Designing an antibody against a DUF1425 protein from Truepera

How does an antibody grip a surface where acidic side chains lie close to hydrophobic ones? Carboxylates are costly to strip of water, while nonpolar groups generally benefit from being covered. This site on a DUF1425 domain-containing protein from Truepera sp. presents both, spread over strands and neighboring loops. No experiments stand behind what follows: the structures and binding effects are all computed.

The target sequence is: MPLAISRTLAGLALLALSSCAFTYLPLIPEARTLPPSLDLRGSVGLIQDGDSLALHLTLREVPAADWLAVQWYDPNNRIVASESIWLDPSSAGATRVLFLPAEATWQPGLWRAVVSFQGQVVRQFSLAVEAG

The starting antibody Fv is: VH: QVQLQQSDAELVKPGASVKISCKASGYSFTSYRMHWVKQKPEQGLEWIGYIIVSTGDTKYNEKFKGKATLTADKSSSTAYMQLNSLTSEDSAVYFCKMGHPFYWGQGTTLTVSS VL: DIVMTQSQKFMSTSLGNRVSVTCKASQNIGTLVAWFQQKPGQSPKTLIYSASFRLSGVPDRFTGSGSGTDFTLTINNVQSEDLAEYFCQQNSRFPYTFGGGTKLEIK

Structure prediction before any mutation:
Amino acid sequence: MPLAISRTLAGLALLALSSCAFTYLPLIPEARTLPPSLDLRGSVGLIQDGDSLALHLTLREVPAADWLAVQWYDPNNRIVASESIWLDPSSAGATRVLFLPAEATWQPGLWRAVVSFQGQVVRQFSLAVEAG
Amino acid sequence: QVQLQQSDAELVKPGASVKISCKASGYSFTSYRMHWVKQKPEQGLEWIGYIIVSTGDTKYNEKFKGKATLTADKSSSTAYMQLNSLTSEDSAVYFCKMGHPFYWGQGTTLTVSS
Amino acid sequence: DIVMTQSQKFMSTSLGNRVSVTCKASQNIGTLVAWFQQKPGQSPKTLIYSASFRLSGVPDRFTGSGSGTDFTLTINNVQSEDLAEYFCQQNSRFPYTFGGGTKLEIK
Repeated sequence: MPLAISRTLAGLALLALSSCAFTYLPLIPEARTLPPSLDLRGSVGLIQDGDSLALHLTLREVPAADWLAVQWYDPNNRIVASESIWLDPSSAGATRVLFLPAEATWQPGLWRAVVSFQGQVVRQFSLAVEAG
Repeated sequence: QVQLQQSDAELVKPGASVKISCKASGYSFTSYRMHWVKQKPEQGLEWIGYIIVSTGDTKYNEKFKGKATLTADKSSSTAYMQLNSLTSEDSAVYFCKMGHPFYWGQGTTLTVSS
Repeated sequence: DIVMTQSQKFMSTSLGNRVSVTCKASQNIGTLVAWFQQKPGQSPKTLIYSASFRLSGVPDRFTGSGSGTDFTLTINNVQSEDLAEYFCQQNSRFPYTFGGGTKLEIK
């Protein structure tokens, strides 16, 4: 029977509980159930295709009819393009592919696509593009 | 429905110039680059270059600099490739192609005959 | 320039078989390869980009694989409409370059 393990676990558990857990639970009223959001789980995200980027989105669930918006950020963290597509609940199960618009200056570094639905950011995708 | 409609086949003499057109429909013409590809049976496929339709900026394969000139007319949604100083080596099928979407024009056959 | 080599110019197979078209790059290009199908008398069609990503509308019997220098297009359950020439293309570095093509015959 490991007495050393039980003393170490007891000491760490007490410190963790006394410093973190009870301070947050009674004071966090935003633990409410939010409406279902656009479900993008399992999406591939950003893929490089030559001198362009493709954003692959898997639409698992679409809770309402509205615009999906995508903002493209370059390696200098600037918005270089924006796009919107119309979704409705019948779009569920589809894969949508959006391409970085041609006017965006191609460059190596970290690219991001920020996806919003109903005015809320749903997910961000990134890809580190290397110099050729 | 996306469509790239190219101009008709051309039969020309050596030393002439030709301008092949590629009219786009079914998508936002200024949102995508337009590429051009040459196909010969014995030499296969060669990438000529692209044009960024919105700005007019181009990128060329070095083999085609001076031979090909790429332009675009936004008001008519048409891309153009001009080929200069034609020789029998320029006889081929030429395709326009959208840069990252998946549509090719039907091809334009150029025959340079002495 | 990056040379893309398709070592088999011709392949012959029967309906329902599995075939693999190979393509080798002269240097490491990651996954930056596209595959095209060209049926007789037609323009090319893109099947796959970034080595393995099939376009919408392309039958799932077409699969792409590989990275680095060695790439494969696999056609499972070959159908009569798959009679075509198949090309790989690298789009890692300018100028973009194509393989020499592989003609698939169906007997």

The prefixes H: and L: mark the antibody's heavy and light chains, and residues without a prefix belong to the target. Numbering is sequential along each chain, not by an antibody scheme. Each variant is made from the running best, initially the starting design, and compared with it.

H:Arg33, in CDR-H1, lies against Asp51 and forms a salt bridge with it. What does H:Arg33Met do?

Result: Computed binding goes down sharply, and the starting design stays. The variant cannot be placed reliably on the target. Methionine is long and flexible but uncharged, so the likely cost is leaving Asp51 without its positive partner.

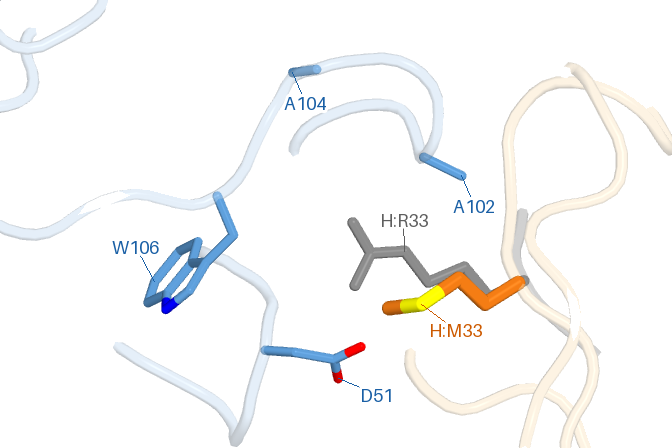
H:Arg33Met is overlaid on the earlier pose near Asp51, Ala102, Ala104 and Trp106, with the old side chain gray, the new one orange and target residues blue. In every panel, a dashed line is a polar contact in that particular model; the text follows the consensus of the predictions, so the two can differ.

The framework residue L:Tyr49 rests on Asp49 and Ala54 and hydrogen-bonds to His56. How does L:Tyr49Arg fare?

Result: The predicted effect is strongly negative, and the substitution is dropped. No dependable binding arrangement emerges. Arginine could in principle pair with Asp49, but it probably cannot replace a ring that covers the strand surface while offering a hydroxyl to His56.

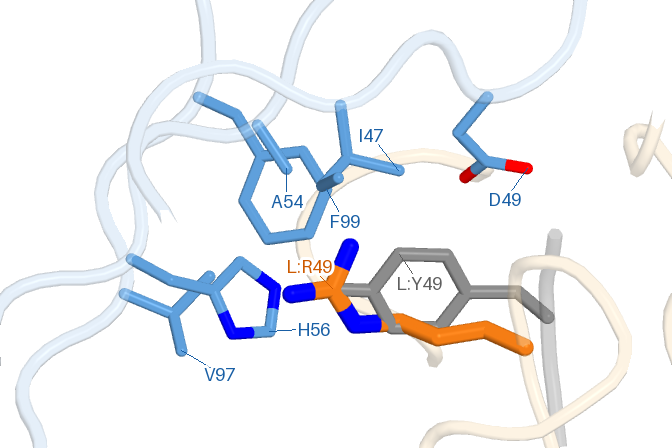
L:Tyr49Arg is overlaid on the earlier pose among Ile47, Asp49, Ala54, His56, Val97 and Phe99.

H:Ser31 shares a backbone hydrogen bond with Ala102, L:Phe53 covers Val44, Ile47 and His56, and L:Arg93 leans on Gly132. What if they change together with L:Tyr49, in H:Ser31His + L:Tyr49Thr + L:Phe53Trp + L:Arg93Phe?

Result: Predicted binding is greatly reduced, and none of the substitutions is kept. The modelled complex is too uncertain to read contacts from. Losing the L:Tyr49 ring is a plausible contributor, but the blame cannot be divided.

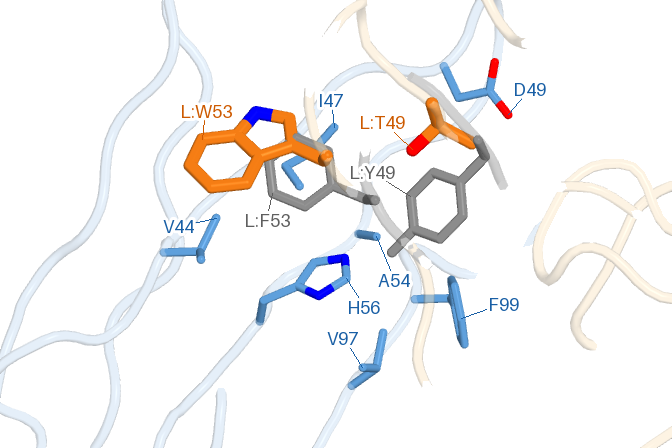
L:Phe53Trp and L:Tyr49Thr appear with Val44, Ile47, Asp49, Ala54 and His56.

In CDR-H3, H:His100 touches Ser52 and Phe99, and H:Phe102 also meets Phe99. What comes of changing them along with H:Ser31 and L:Tyr49, in H:Ser31Ile + H:His100Phe + H:Phe102Tyr + L:Tyr49Asp?

Result: The combination is computed to be highly unfavorable and yields no trustworthy pose, so the starting design remains. L:Asp49 would put a negative charge beside the target's own Asp49. Repulsion is a reasonable guess, though this variant does not isolate it.

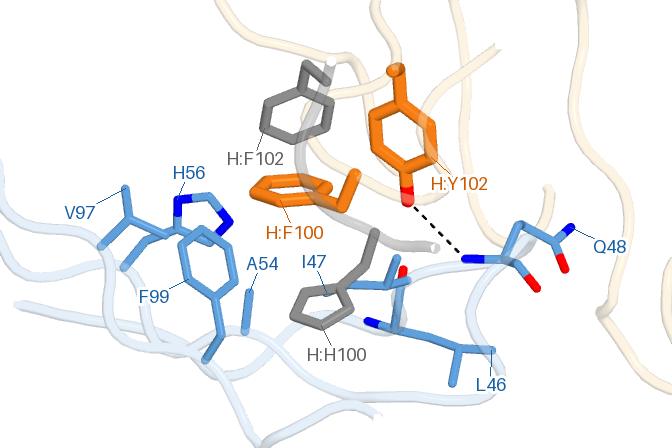
H:His100Phe and H:Phe102Tyr are drawn with target residues including Ile47, Gln48, His56 and Phe99.

What about H:Phe102Tyr alone, which adds a hydroxyl to the ring that meets Phe99?

Result: Predicted binding is improved, and this variant becomes the running best. The tyrosine only grazes Asp49 and no longer sits against Phe99, so the contacts do not explain the gain.

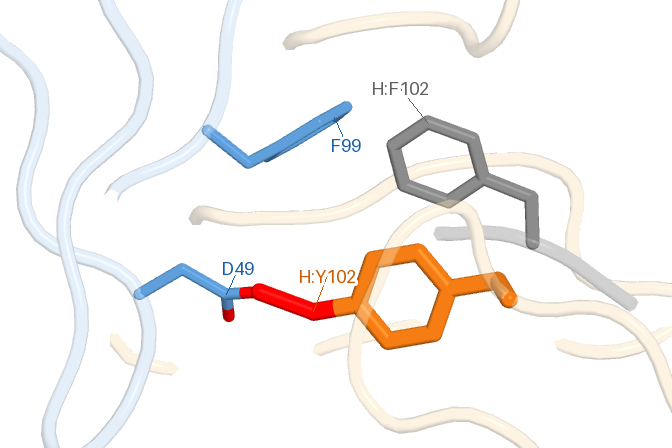
H:Phe102Tyr is shown beside Asp49 and Phe99.

L:Asn91, in CDR-L3, hydrogen-bonds to Asp49 and the backbone of Gly50, and also rests against Gly50. What follows from L:Asn91Leu?

Result: Computed binding goes down, and the running best is unchanged. Leucine makes only faint contact with Asp49 and Gly50. H:Tyr102 settles onto Asp49 and L:Tyr49 onto Phe99, but in this setting the added packing apparently does not repay the lost hydrogen bonds.

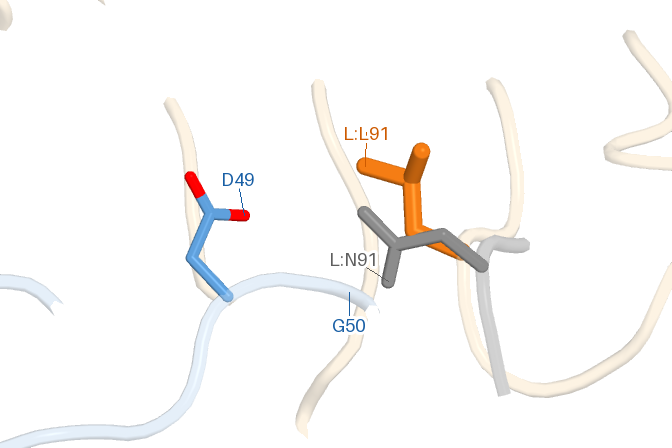
L:Asn91Leu is shown next to Asp49 and Gly50.

In the running best, H:Arg33 now only brushes Asp51, Ala102, Ala104 and Trp106. H:Gly99 and L:Ser92 have no lasting target contact, and L:Asn91 retains its bonds to Asp49 and Gly50. How does H:Arg33Lys + H:Gly99Arg + L:Asn91Leu + L:Ser92Arg fare?

Result: The predicted effect is positive, and all four substitutions enter the running best. H:Lys33 forms a salt bridge with Asp51, hydrogen-bonds to its backbone and lies against Ala102. H:Arg99 makes salt bridges with Asp49 and Asp51 and bonds to the Asp49 backbone. L:Arg92 hydrogen-bonds to the backbone of Ala131, while L:Leu91 again hardly reaches Asp49 and Gly50. Pairing the aspartates with heavy-chain charges may make the asparagine dispensable, but no single substitution can take the credit.

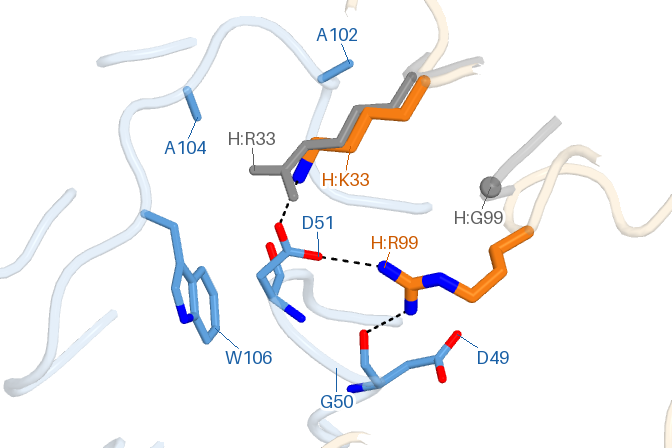
H:Arg33Lys and H:Gly99Arg appear with Asp49, Gly50, Asp51 and Ala102.

L:Leu32, in CDR-L1, sits against Gln48. What is the effect of L:Leu32Ser?

Result: The substitution is predicted to be harmful and is left behind. Serine gives up Gln48 and just skims Gly50. Elsewhere, H:Lys33 loses its bond to the Asp51 backbone, and L:Tyr49 loses its packing against Asp49 and Ala54. The bulk of leucine seems to help seat the wider interface.

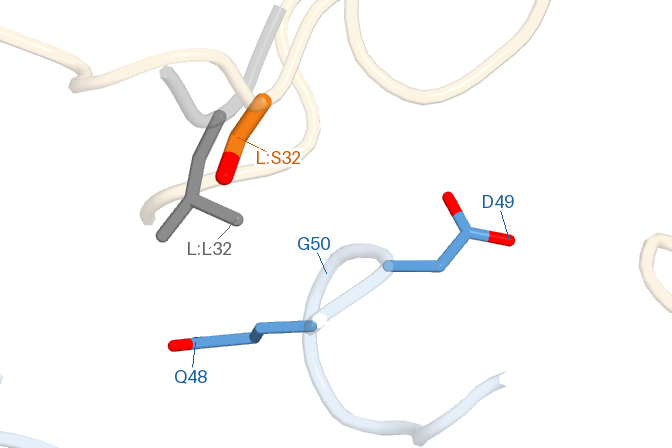
L:Leu32Ser is drawn with Gln48, Asp49 and Gly50.

H:Tyr102 at this stage hydrogen-bonds to Asp49 and contacts Phe99. What happens with the reversal, H:Tyr102Phe?

Result: Computed binding goes up, making this the running best. Phenylalanine keeps the Phe99 contact. H:Ser31 gains a hydrogen bond to the Ala102 backbone and H:Tyr50 comes against Asp51, although H:Arg99 loses its bond to the Asp49 backbone. Since tyrosine is preferred earlier, the choice appears to depend on the neighbors: with H:Arg99 serving Asp49, the hydroxyl may no longer be worth burying.

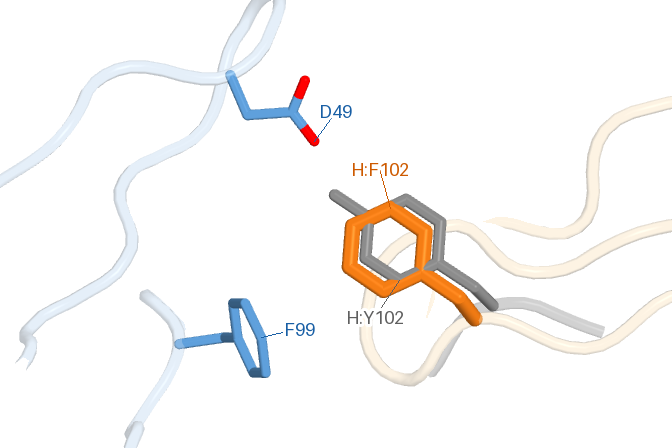
H:Tyr102Phe is shown with Asp49 and Phe99.

H:Tyr32 lightly touches Ala102, as L:Arg93 does Gly132, while L:Ser50 and L:Tyr96 hydrogen-bond to the backbones of Gln48 and Asp51, respectively. What does H:Tyr32Met + L:Ser50Tyr + L:Arg93Ile + L:Tyr96Trp do?

Result: Predicted binding falls steeply, and the set is discarded. Without a credible pose, any explanation is tentative. Larger side chains at L:50 and L:96 could crowd the target and break the bonds to its backbone.

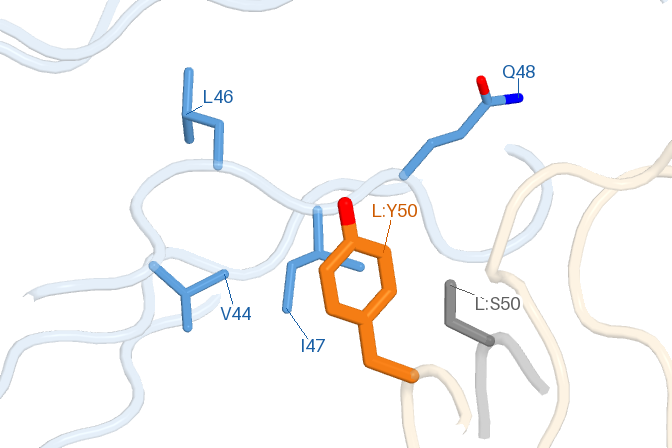
L:Ser50Tyr appears near Val44, Leu46, Ile47 and Gln48.

H:Lys33 engages Asp51 and Ala102, and H:His100 now bonds to Asp49 while lying against it and Phe99. L:Arg92 bonds to the Ala131 backbone, and L:Phe94 grazes Asp51. What comes of H:Lys33Arg + H:His100Pro + L:Arg92Phe + L:Phe94Ser?

Result: This set is computed to be very unfavorable, and the running best stands. The antibody's placement is unresolved. Proline may distort CDR-H3, and phenylalanine lacks arginine's hydrogen-bonding side chain, but the individual effects cannot be separated.

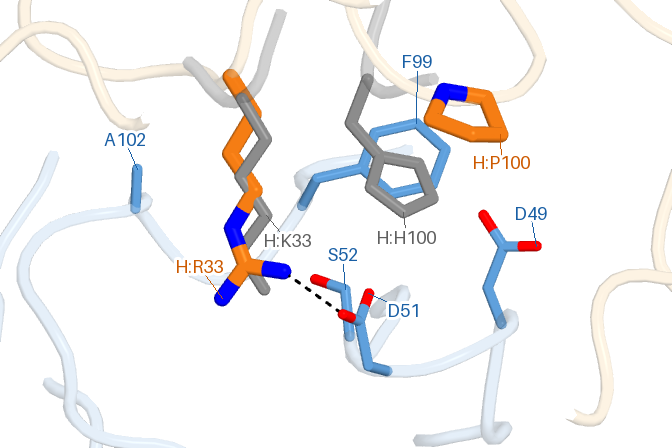
H:Lys33Arg and H:His100Pro are drawn with Asp49, Asp51, Ser52, Phe99 and Ala102.

How does H:His100Leu fare on its own, replacing the histidine that contacts Asp49 and Phe99 with a nonpolar residue?

Result: Predicted binding is essentially unchanged, so histidine stays. Leucine loses the hydrogen bond but fits against Asp49, Ser52, Leu53, Ala54 and Phe99. H:Pro101 picks up Phe99 as H:Phe102 shifts to Asp49, L:Tyr49 trades Ala54 for Ile47, and L:Ser50 loses its bond to the Gln48 backbone. Broader packing seems to roughly offset the polar losses.

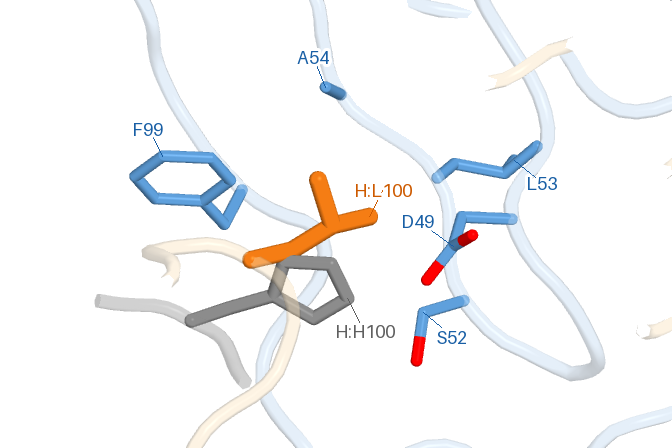
H:His100Leu is shown among Asp49, Ser52, Leu53, Ala54 and Phe99.

L:Tyr96 reaches from CDR-L3 to hydrogen-bond with the Asp51 backbone. What follows from L:Tyr96Asn?

Result: The predicted effect is negative, and tyrosine is retained. Asparagine makes no persistent target contact, probably because it is too short. H:Lys33 and H:Tyr50 also lose hydrogen bonds to Asp51, as does H:Ser31 to Ala102, while L:Arg93 gains contact with Gly132. The tyrosine may help hold Asp51 where the heavy chain can meet it.

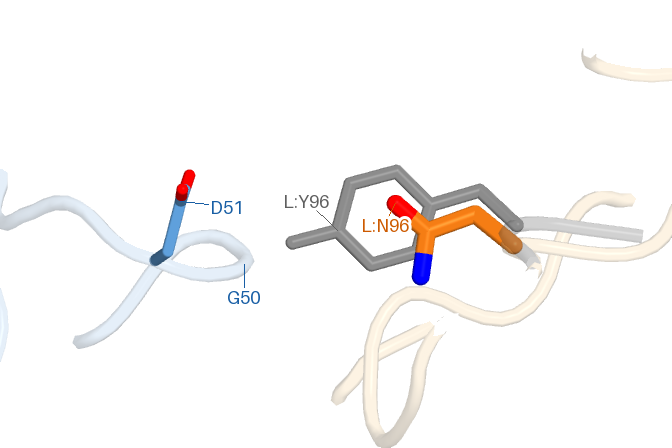
L:Tyr96Asn appears beside Gly50 and Asp51.

H:Ser54, in CDR-H2, makes marginal contact with Glu103. What is the effect of H:Ser54Lys?

Result: The substitution is predicted to be harmless but brings no clear gain, and it is not adopted. Lysine lies along Glu103 and forms a salt bridge with it. At the edge of the site, competition from water and the cost of ordering a flexible side chain may cancel the attraction.

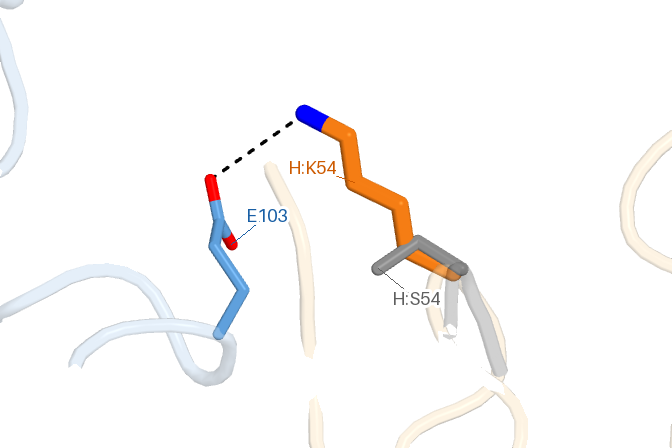
H:Ser54Lys is shown with Glu103.

The best design overall is the starting antibody with H:Arg33Lys + H:Gly99Arg + L:Asn91Leu + L:Ser92Arg, position H:102 having returned to phenylalanine. Its predicted binding is far better than at the start, and its interface is modelled with confidence.

Its sequence is: VH: QVQLQQSDAELVKPGASVKISCKASGYSFTSYKMHWVKQKPEQGLEWIGYIIVSTGDTKYNEKFKGKATLTADKSSSTAYMQLNSLTSEDSAVYFCKMRHPFYWGQGTTLTVSS VL: DIVMTQSQKFMSTSLGNRVSVTCKASQNIGTLVAWFQQKPGQSPKTLIYSASFRLSGVPDRFTGSGSGTDFTLTINNVQSEDLAEYFCQQLRRFPYTFGGGTKLEIK

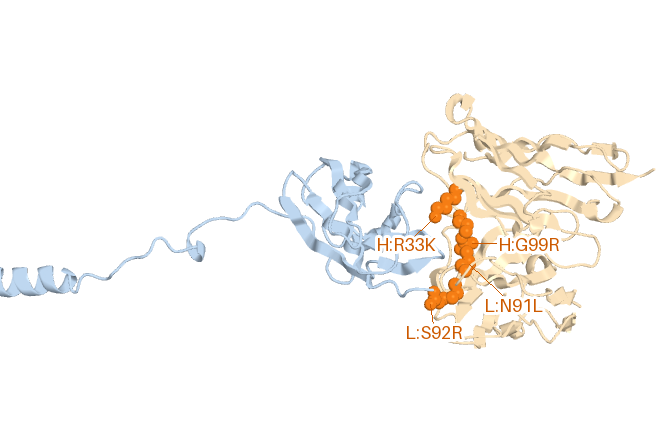
The whole final complex shows the target in pale blue and the antibody in pale orange, with side chains that differ from the start as orange spheres.

What does this target want from a binder? The predictions favor positive charges and hydrogen-bond donors around Asp49 and Asp51. In the final model H:Arg99 pairs with Asp49 and H:Lys33 with Asp51, supported by H:Tyr50 and the long reach of L:Tyr96. L:Leu91 on Gly50 and L:Arg92 at Ala131 arrive together with those charges, so their separate worth there is unknown.

Along the strands, the favored design uses aromatic and aliphatic cover: L:Tyr49 over Asp49, Ala54 and His56, L:Phe53 over Val44 and Ile47, L:Leu32 on Gln48, and H:Phe102 on Phe99, with the small L:Ser50 bonding to the Gln48 backbone. H:100 accepts histidine or leucine, and the better ring at H:102 depends on its surroundings.

The predictions argue against removing the charge at H:33, replacing L:Tyr49 with a charged residue, shrinking L:Leu32 or L:Tyr96, and introducing L:Leu91 alone. An extra salt bridge to Glu103 brings no clear computed benefit, so positive charge appears best spent on the two aspartates.